Designing a minibinder against a bacterial peroxiredoxin

The target was a bacterial peroxiredoxin with this sequence: MSHHQSLREVMEDFQAKRVATMDPNALKISAGQRSHLIETKNKADFVKAGDLVPDFVLEEVGGARLTRDSLLASGPLVMIFFRFAGCPVCNVALPYYDRELAPTLAELGVGLIAISPQVPERLVEIKEKHGFSFPVATDRDNRLSRYLGILYSYDEPSRQAAIANGKPIGEVTGTGTWELPMPAIVIVDRNCKVIFSDVSPDWMIRTEPESVLAAVRGLLTETERAPA

The starting minibinder had this sequence: SEELERLIEEAEEEFDKHLHELKVAREAFDEVIEAIRSGEAKKNPWEYYDKVIIDVVIDDNAEDYGESFFRALRRLVEEVAKQ

A model of the two together, with the target as the first chain:
Amino acid sequence: MSHHQSLREVMEDFQAKRVATMDPNALKISAGQRSHLIETKNKADFVKAGDLVPDFVLEEVGGARLTRDSLLASGPLVMIFFRFAGCPVCNVALPYYDRELAPTLAELGVGLIAISPQVPERLVEIKEKHGFSFPVATDRDNRLSRYLGILYSYDEPSRQAAIANGKPIGEVTGTGTWELPMPAIVIVDRNCKVIFSDVSPDWMIRTEPESVLAAVRGLLTETERAPA
Amino acid sequence: SEELERLIEEAEEEFDKHLHELKVAREAFDEVIEAIRSGEAKKNPWEYYDKVIIDVVIDDNAEDYGESFFRALRRLVEEVAKQ
Repeated sequence: MSHHQSLREVMEDFQAKRVATMDPNALKISAGQRSHLIETKNKADFVKAGDLVPDFVLEEVGGARLTRDSLLASGPLVMIFFRFAGCPVCNVALPYYDRELAPTLAELGVGLIAISPQVPERLVEIKEKHGFSFPVATDRDNRLSRYLGILYSYDEPSRQAAIANGKPIGEVTGTGTWELPMPAIVIVDRNCKVIFSDVSPDWMIRTEPESVLAAVRGLLTETERAPA
Repeated sequence: SEELERLIEEAEEEFDKHLHELKVAREAFDEVIEAIRSGEAKKNPWEYYDKVIIDVVIDDNAEDYGESFFRALRRLVEEVAKQ
């Protein structure tokens, strides 16, 4: 029928548009933060397959309190960690997941949730804007993201640029800090065990839906074989 | 005064930024409509949704671009994809 762009291809188009249209100094600062994360973040510190996920509580933007156990009650859970509602890259990626990931996960009985530290009253914007079929929830104080080892903090050039623009990221998120999660997908089985993680120090690189679906299908095949 | 002239320049810059953003959004929308009317959108309907997002969401602090605008665009692209 028609060719389907991968998420990487969509992000390449987005980056090309940014290069063509944004202030060059802003691009340099952004590229510097990305390079710093790529060079300094150690995969050994990130959540990985085999890890157990602790009890957690998330605040869905509509007001619901979502616990680890409530989210796992009907099956495995796919968690998408993203930065915040105003993040341009997140506004490209999350609608892509809503089209290319969410329907299949629903058919498979696998939960999907998008998670950010941004306070619910501001975070709700991205869900309403795009009409997502999945919950969007606040990780209050970055508690879960800190446990999973996926946080970063703005470097000094990025802090100075944000201050100069009058919008330190802690004011934008309502957290009061410079910390955000690196984009990540973490898949958890019903025993609270991580079966897949993909954490990206480069926020322009996001997990392809096909990788998530392969991991989910592998999990479900093993589970069906086990009941006997 | 010098302070008033500075504030005027600042306000003019903000107005011009928003006008530019609106022109970008209008051009992106016009391209989608042309692709629908020509039949070209049937090849890759969701690429046009993504293109509009890309065109209107540029910096690290994306502005709320109107929930109703994106909802209308999504419904339109969904209809094209069904055909």

All structures and effects on binding described here were predicted by computer, and none was measured.

1. The first mutant made three swaps in the starting binder: V to D at position 24, E to Y at position 47 and E to D at position 67. Predicted affinity rose sharply. In helix 3, E47 had only grazed target H3 and Q5, whereas Y47 packed against target M1 and Q5. In helix 4, E67 had put its negative charge beside target E128, while the shorter D67 avoided that pairing and still touched target K129. Position 24, in helix 2, made no steady contact in either model. Better packing and less repulsion probably outweighed a few lost contacts, including a hydrogen bond from binder Y49 to target H130, but no single swap could take the credit. This mutant became the template, the design on which further swaps were made.

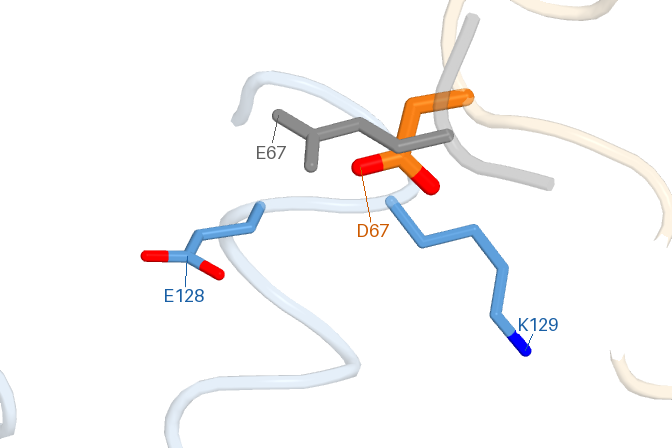
The swap of E to D at position 67 is shown with target E128 and K129, with the old side chain in gray, the new one in orange and target residues in blue. Throughout, dashed lines are the polar contacts of just the one model drawn; a bond that most other predictions lack is treated as absent in the text.

2. The next mutant combined Y to I at position 47, Y to E at position 48 and Y to L at position 65. Computed binding went far down, and the template was kept. The mutant could not be placed reliably on the target, so its contacts were unknown. In the template, Y47 had rested on target M1 and Q5 and the loop residue Y65 on target K129, while Y48 had no lasting partner. Removing two aromatic rings from the interface was a plausible cause.

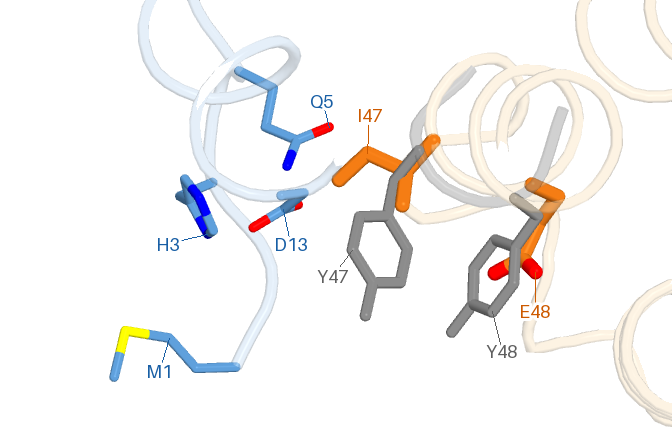
The swaps of Y to I at position 47 and Y to E at position 48 are shown with target M1, H3, Q5 and D13.

3. A swap of F to S at position 70, in helix 4, left predicted affinity about the same, and it was not carried forward. The phenyl ring had lain against target K129, whereas the small serine hardly reached target K129 and H130. Elsewhere, binder D24 formed a salt bridge with target K17, binder V57 met target F14, and binder I54 replaced I53 against target V92. Either the ring contributed little or these adjustments made up for its loss.

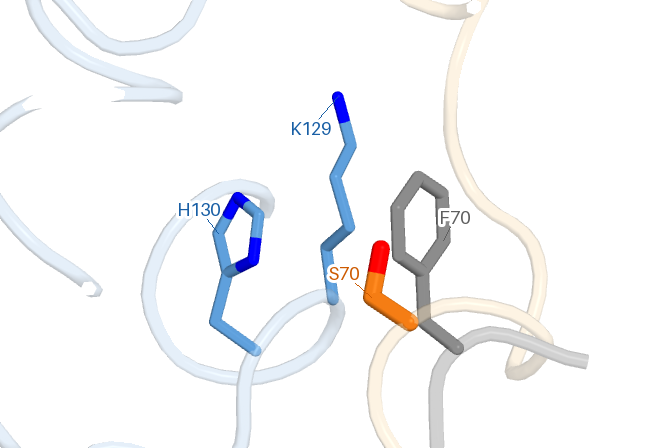
The swap of F to S at position 70 is shown with target K129 and H130.

4. With I to F at position 54, in helix 3, the mutant was expected to be a much weaker binder, and it was set aside. I54 had packed against target F14 and K17. The phenylalanine kept target F14, left K17 and reached V10, D13 and V92, while binder D50 lost its hold on target V10. The ring touched more residues, but its bulk probably disturbed the seating of the helix.

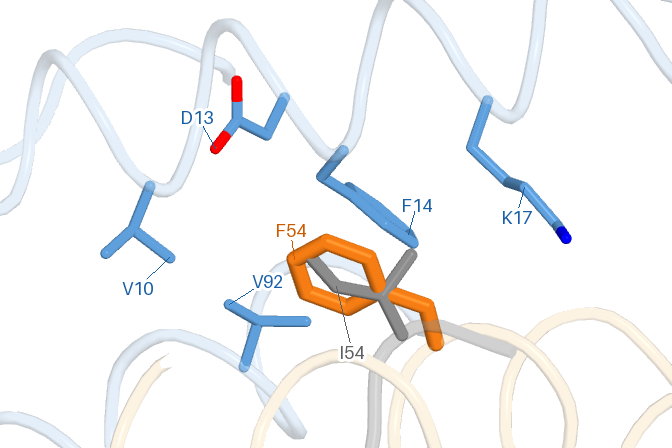
The swap of I to F at position 54 is shown with target V10, D13, F14, K17 and V92.

5. One turn along helix 3 came I to Y at position 58. Computed binding was essentially unchanged, so the template kept isoleucine. I58 had contacted target F14, K17 and R18. The tyrosine instead lay against target K17, T21 and M22 and made a hydrogen bond to the backbone of R18. This site seemed to have room for a ring, with the new contacts roughly repaying the old.

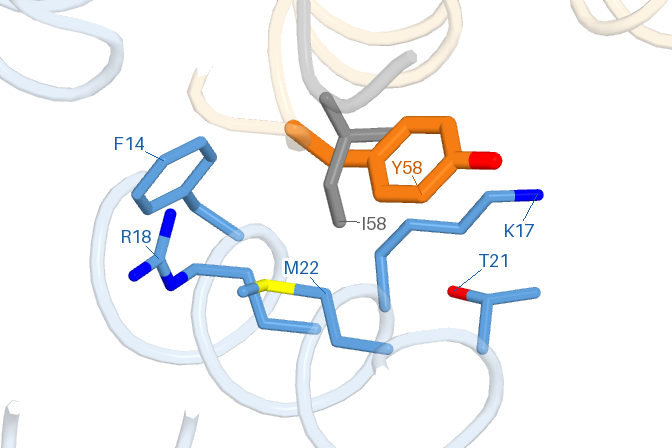
The swap of I to Y at position 58 is shown with target F14, K17, R18, T21 and M22.

6. The predicted effect of I to L at position 54 was strongly negative, and isoleucine stayed. No dependable bound structure emerged to compare with the packing of I54 on target F14 and K17. Leucine has the same size and a similar hydrophobicity but branches one carbon farther from the backbone. Together with the phenylalanine result, this suggested that the site was selective for shape.

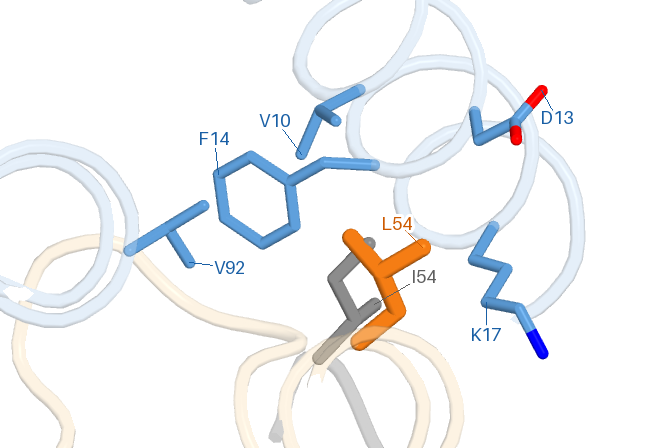
The swap of I to L at position 54 is shown with target V10, D13, F14, K17 and V92.

7. A swap of Y to E at position 47 restored the starting residue there. Predicted affinity fell, and the template was unchanged. The glutamate still touched target Q5 but lost M1, and it brought a negative charge near target D13. Lost packing and repulsion were both likely costs. By isolating one of the first mutant's swaps, this result indicated that Y47 had contributed to that gain.

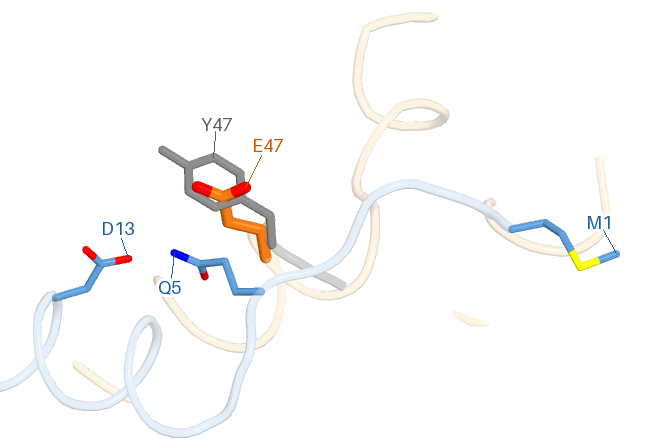
The swap of Y to E at position 47 is shown with target M1, Q5 and D13.

8. Another helix 3 mutant carried I to R at position 53. Computed binding went down steeply, and the swap was dropped. I53 had sat against target V92, while the mutant had no trustworthy position on the target. A long, charged side chain was probably a poor match for that nonpolar spot, since shielding a charge from water is costly without a partner.

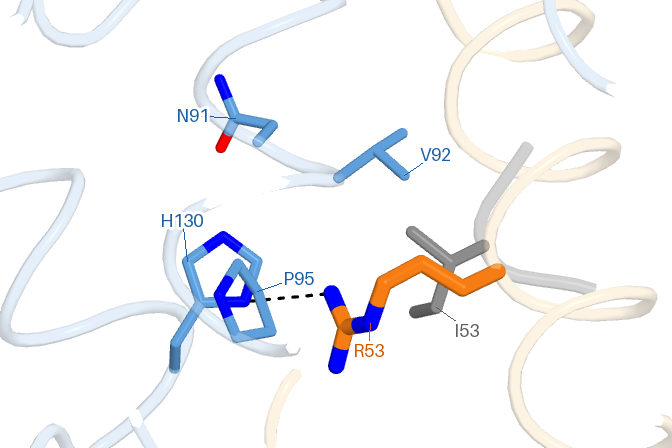
The swap of I to R at position 53 is shown with target N91, V92, P95 and H130.

9. Two loop swaps, E to S at position 40 and N to E at position 44, came together with D to Q at position 67. The predicted effect was negative, and none was kept. S40 gave up a faint contact with target S2. N44 had touched target S2 and H3 and hydrogen-bonded to the H3 backbone, whereas E44 retained only the packing on H3. Q67 kept target K129 and added packing and a backbone hydrogen bond with E128. The losses in the loop may have outweighed that gain, although the three effects could not be separated.

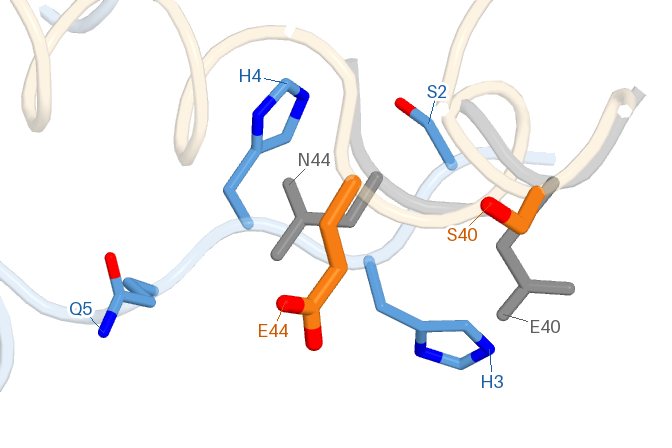
The swaps of N to E at position 44 and E to S at position 40 are shown with target S2, H3, H4 and Q5.

10. After a swap of R to K at position 74, in helix 4, computed binding went up, and this mutant became the template. R74 had made a salt bridge with target D98 and a hydrogen bond to the backbone of target H130. In this model, lysine kept only the salt bridge. Meanwhile, binder I53 gained contact with target P95, and binder I54 with target D13 and V92. The slimmer cation may have preserved the charge pair while letting helix 3 settle closer.

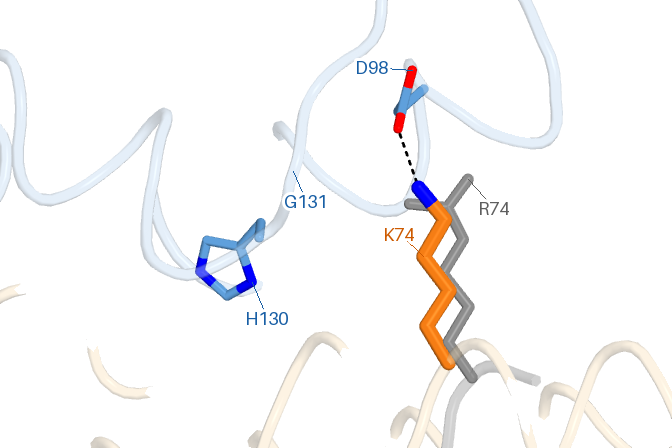
The swap of R to K at position 74 is shown with target D98, H130 and G131.

11. The new template received D to E at position 50, in helix 3. Predicted affinity fell sharply, so aspartate remained. Both acids packed against target V10 and formed a salt bridge with target R99, so their own contacts did not explain the difference. However, binder I53 lost target P95 and binder I54 lost target V92. Accommodating one extra methylene may have nudged the helix away from that nonpolar surface.

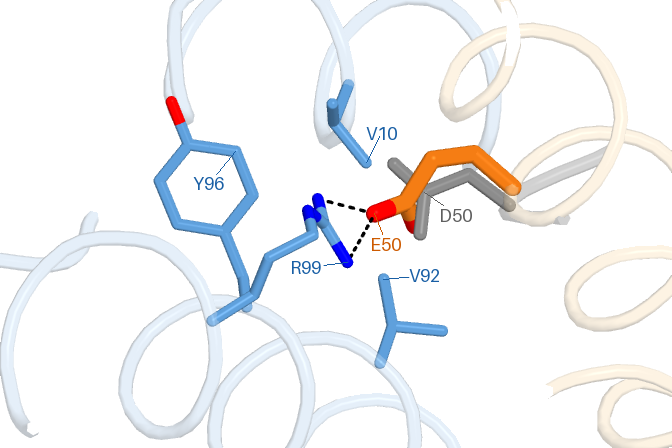
The swap of D to E at position 50 is shown with target V10, V92, Y96 and R99.

12. A mutant with I to M at position 58, D to E at position 67 and F to I at position 70 was expected to be a far weaker binder, and it was not adopted. M58 kept target F14 and R18 but traded K17 for M22. E67 reached the acidic target E128 again, as well as K129, and I70 touched target K129 and H130 just as F70 had. Binder I53 and I54 lost target P95 and V92, respectively. The flexible methionine and the longer acid were both plausible liabilities, but this mutant alone could not identify the cause.

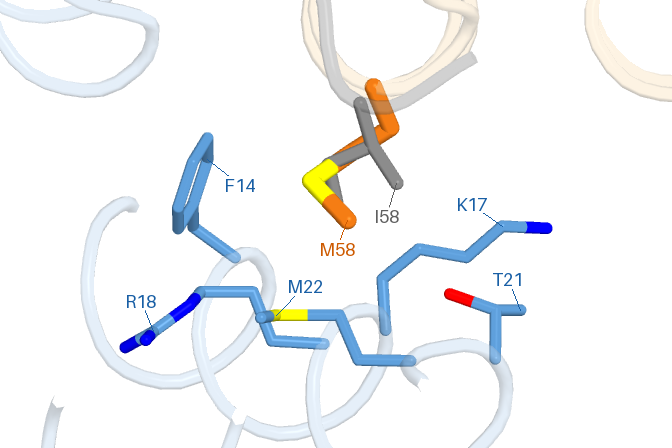
The swap of I to M at position 58 is shown with target F14, K17, R18, T21 and M22.

13. For V to F at position 57, in helix 3, the predicted effect was negative, and valine was retained. V57 had fitted against target F14, P88 and N91. The larger ring kept the latter two but left F14 and extended to target K129 and H130, while binder I54 lost target V92. A compact side chain seemed to preserve the nonpolar packing better.

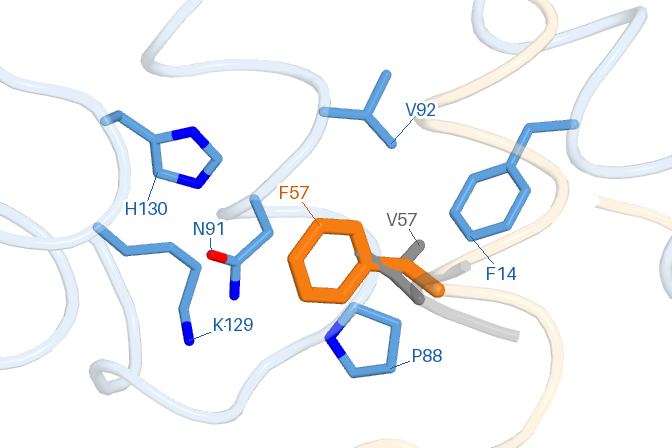
The swap of V to F at position 57 is shown with target F14, P88, N91, V92, K129 and H130.

14. In helix 4, the next swap was R to S at position 71. Computed binding went down, and the template stood. The arginine had hydrogen-bonded to the backbone of target E128 and leaned on target G131. Serine made no consistent contact, presumably because it was too short to span the gap. Binder I53 and I54 also lost their respective contacts with target P95 and D13.

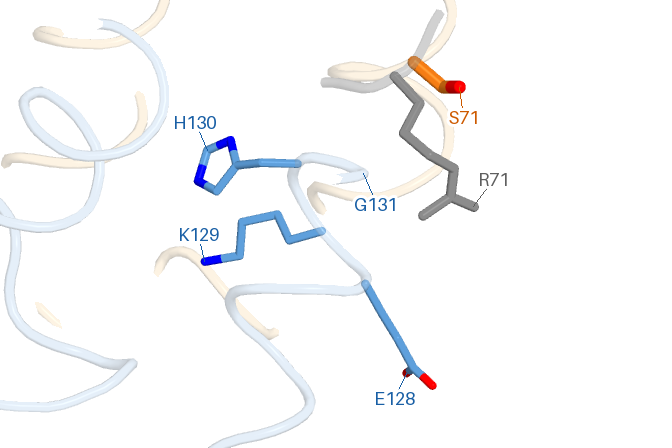
The swap of R to S at position 71 is shown with target E128, K129, H130 and G131.

15. With K to H at position 43, in a loop, predicted affinity held about level, and the swap was not taken up. Lysine had packed against target S2, whereas histidine only brushed target M1, S2 and H3. Loosening this contact had little apparent cost, which suggested that the side chain carried little of the interface.

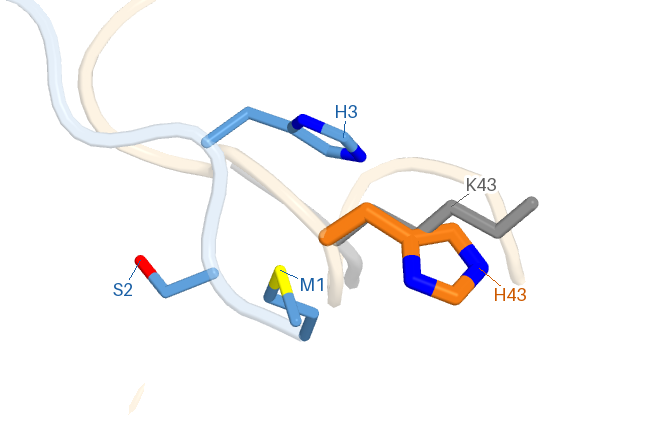
The swap of K to H at position 43 is shown with target M1, S2 and H3.

16. The swap of F to I at position 70 was then made alone. Predicted affinity rose, and the mutant became the template. Both side chains packed against target K129 and H130, and binder I53 lost target P95, so the contacts did not account for the gain. Since serine had been neutral in an earlier template, isoleucine perhaps offered a better fit than either a ring or a very small side chain. The result also suggested that the loss in mutant 12 came from its other swaps or from the combination.

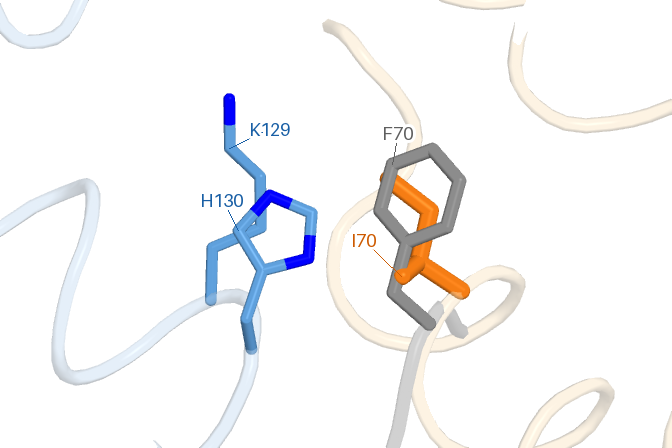
The swap of F to I at position 70 is shown with target K129 and H130.

Mutant 16 was the best design overall and was expected to be a much stronger binder than the starting design. It carried V to D at position 24, E to Y at position 47, E to D at position 67, F to I at position 70 and R to K at position 74, and its interface was predicted with confidence.

Its sequence was: SEELERLIEEAEEEFDKHLHELKDAREAFDEVIEAIRSGEAKKNPWYYYDKVIIDVVIDDNAEDYGDSFIRALKRLVEEVAKQ

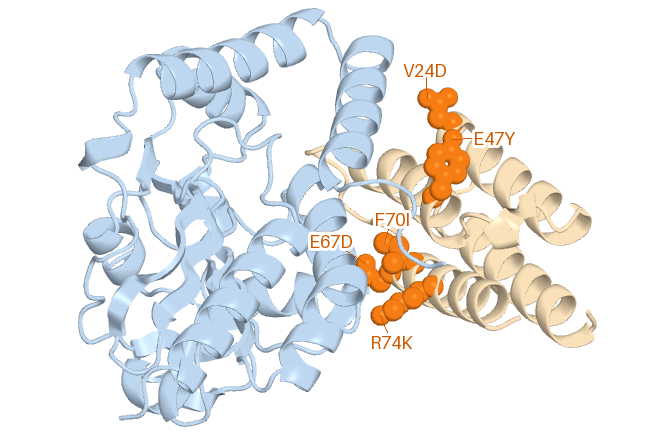
The whole final complex is shown with the target in pale blue, the binder in pale orange and the side chains that differ from the start as orange spheres.

Against this target, the predictions favored compact, branched nonpolar side chains at the center of binder helix 3. Binder I54 lay on target F14 and K17, binder I58 on those two and R18, and binder V57 on target P88 and N91. Around this core, binder D50 paired with target R99, and binder D24 and D55 with target K17, although D24 was never tested alone. The binder's aromatic W46 and Y47 covered target R99 and Q5, respectively. On helix 4, the predictions favored isoleucine at 70 against target K129 and H130, arginine over serine at 71, and lysine at 74, which bridged to target D98 when introduced and bonded to the target H130 backbone in the final model. A short acid at 67 seemed to suit target K129, though that position only ever changed alongside others.

The predictions disfavored phenylalanine at binder positions 54 and 57, arginine at 53, and glutamate at 47 near target D13, while tolerating tyrosine at 58 and histidine at 43. Even leucine at 54 and glutamate at 50 sharply lowered computed binding, so at those two positions the predictions favored the exact shape and length of isoleucine and aspartate.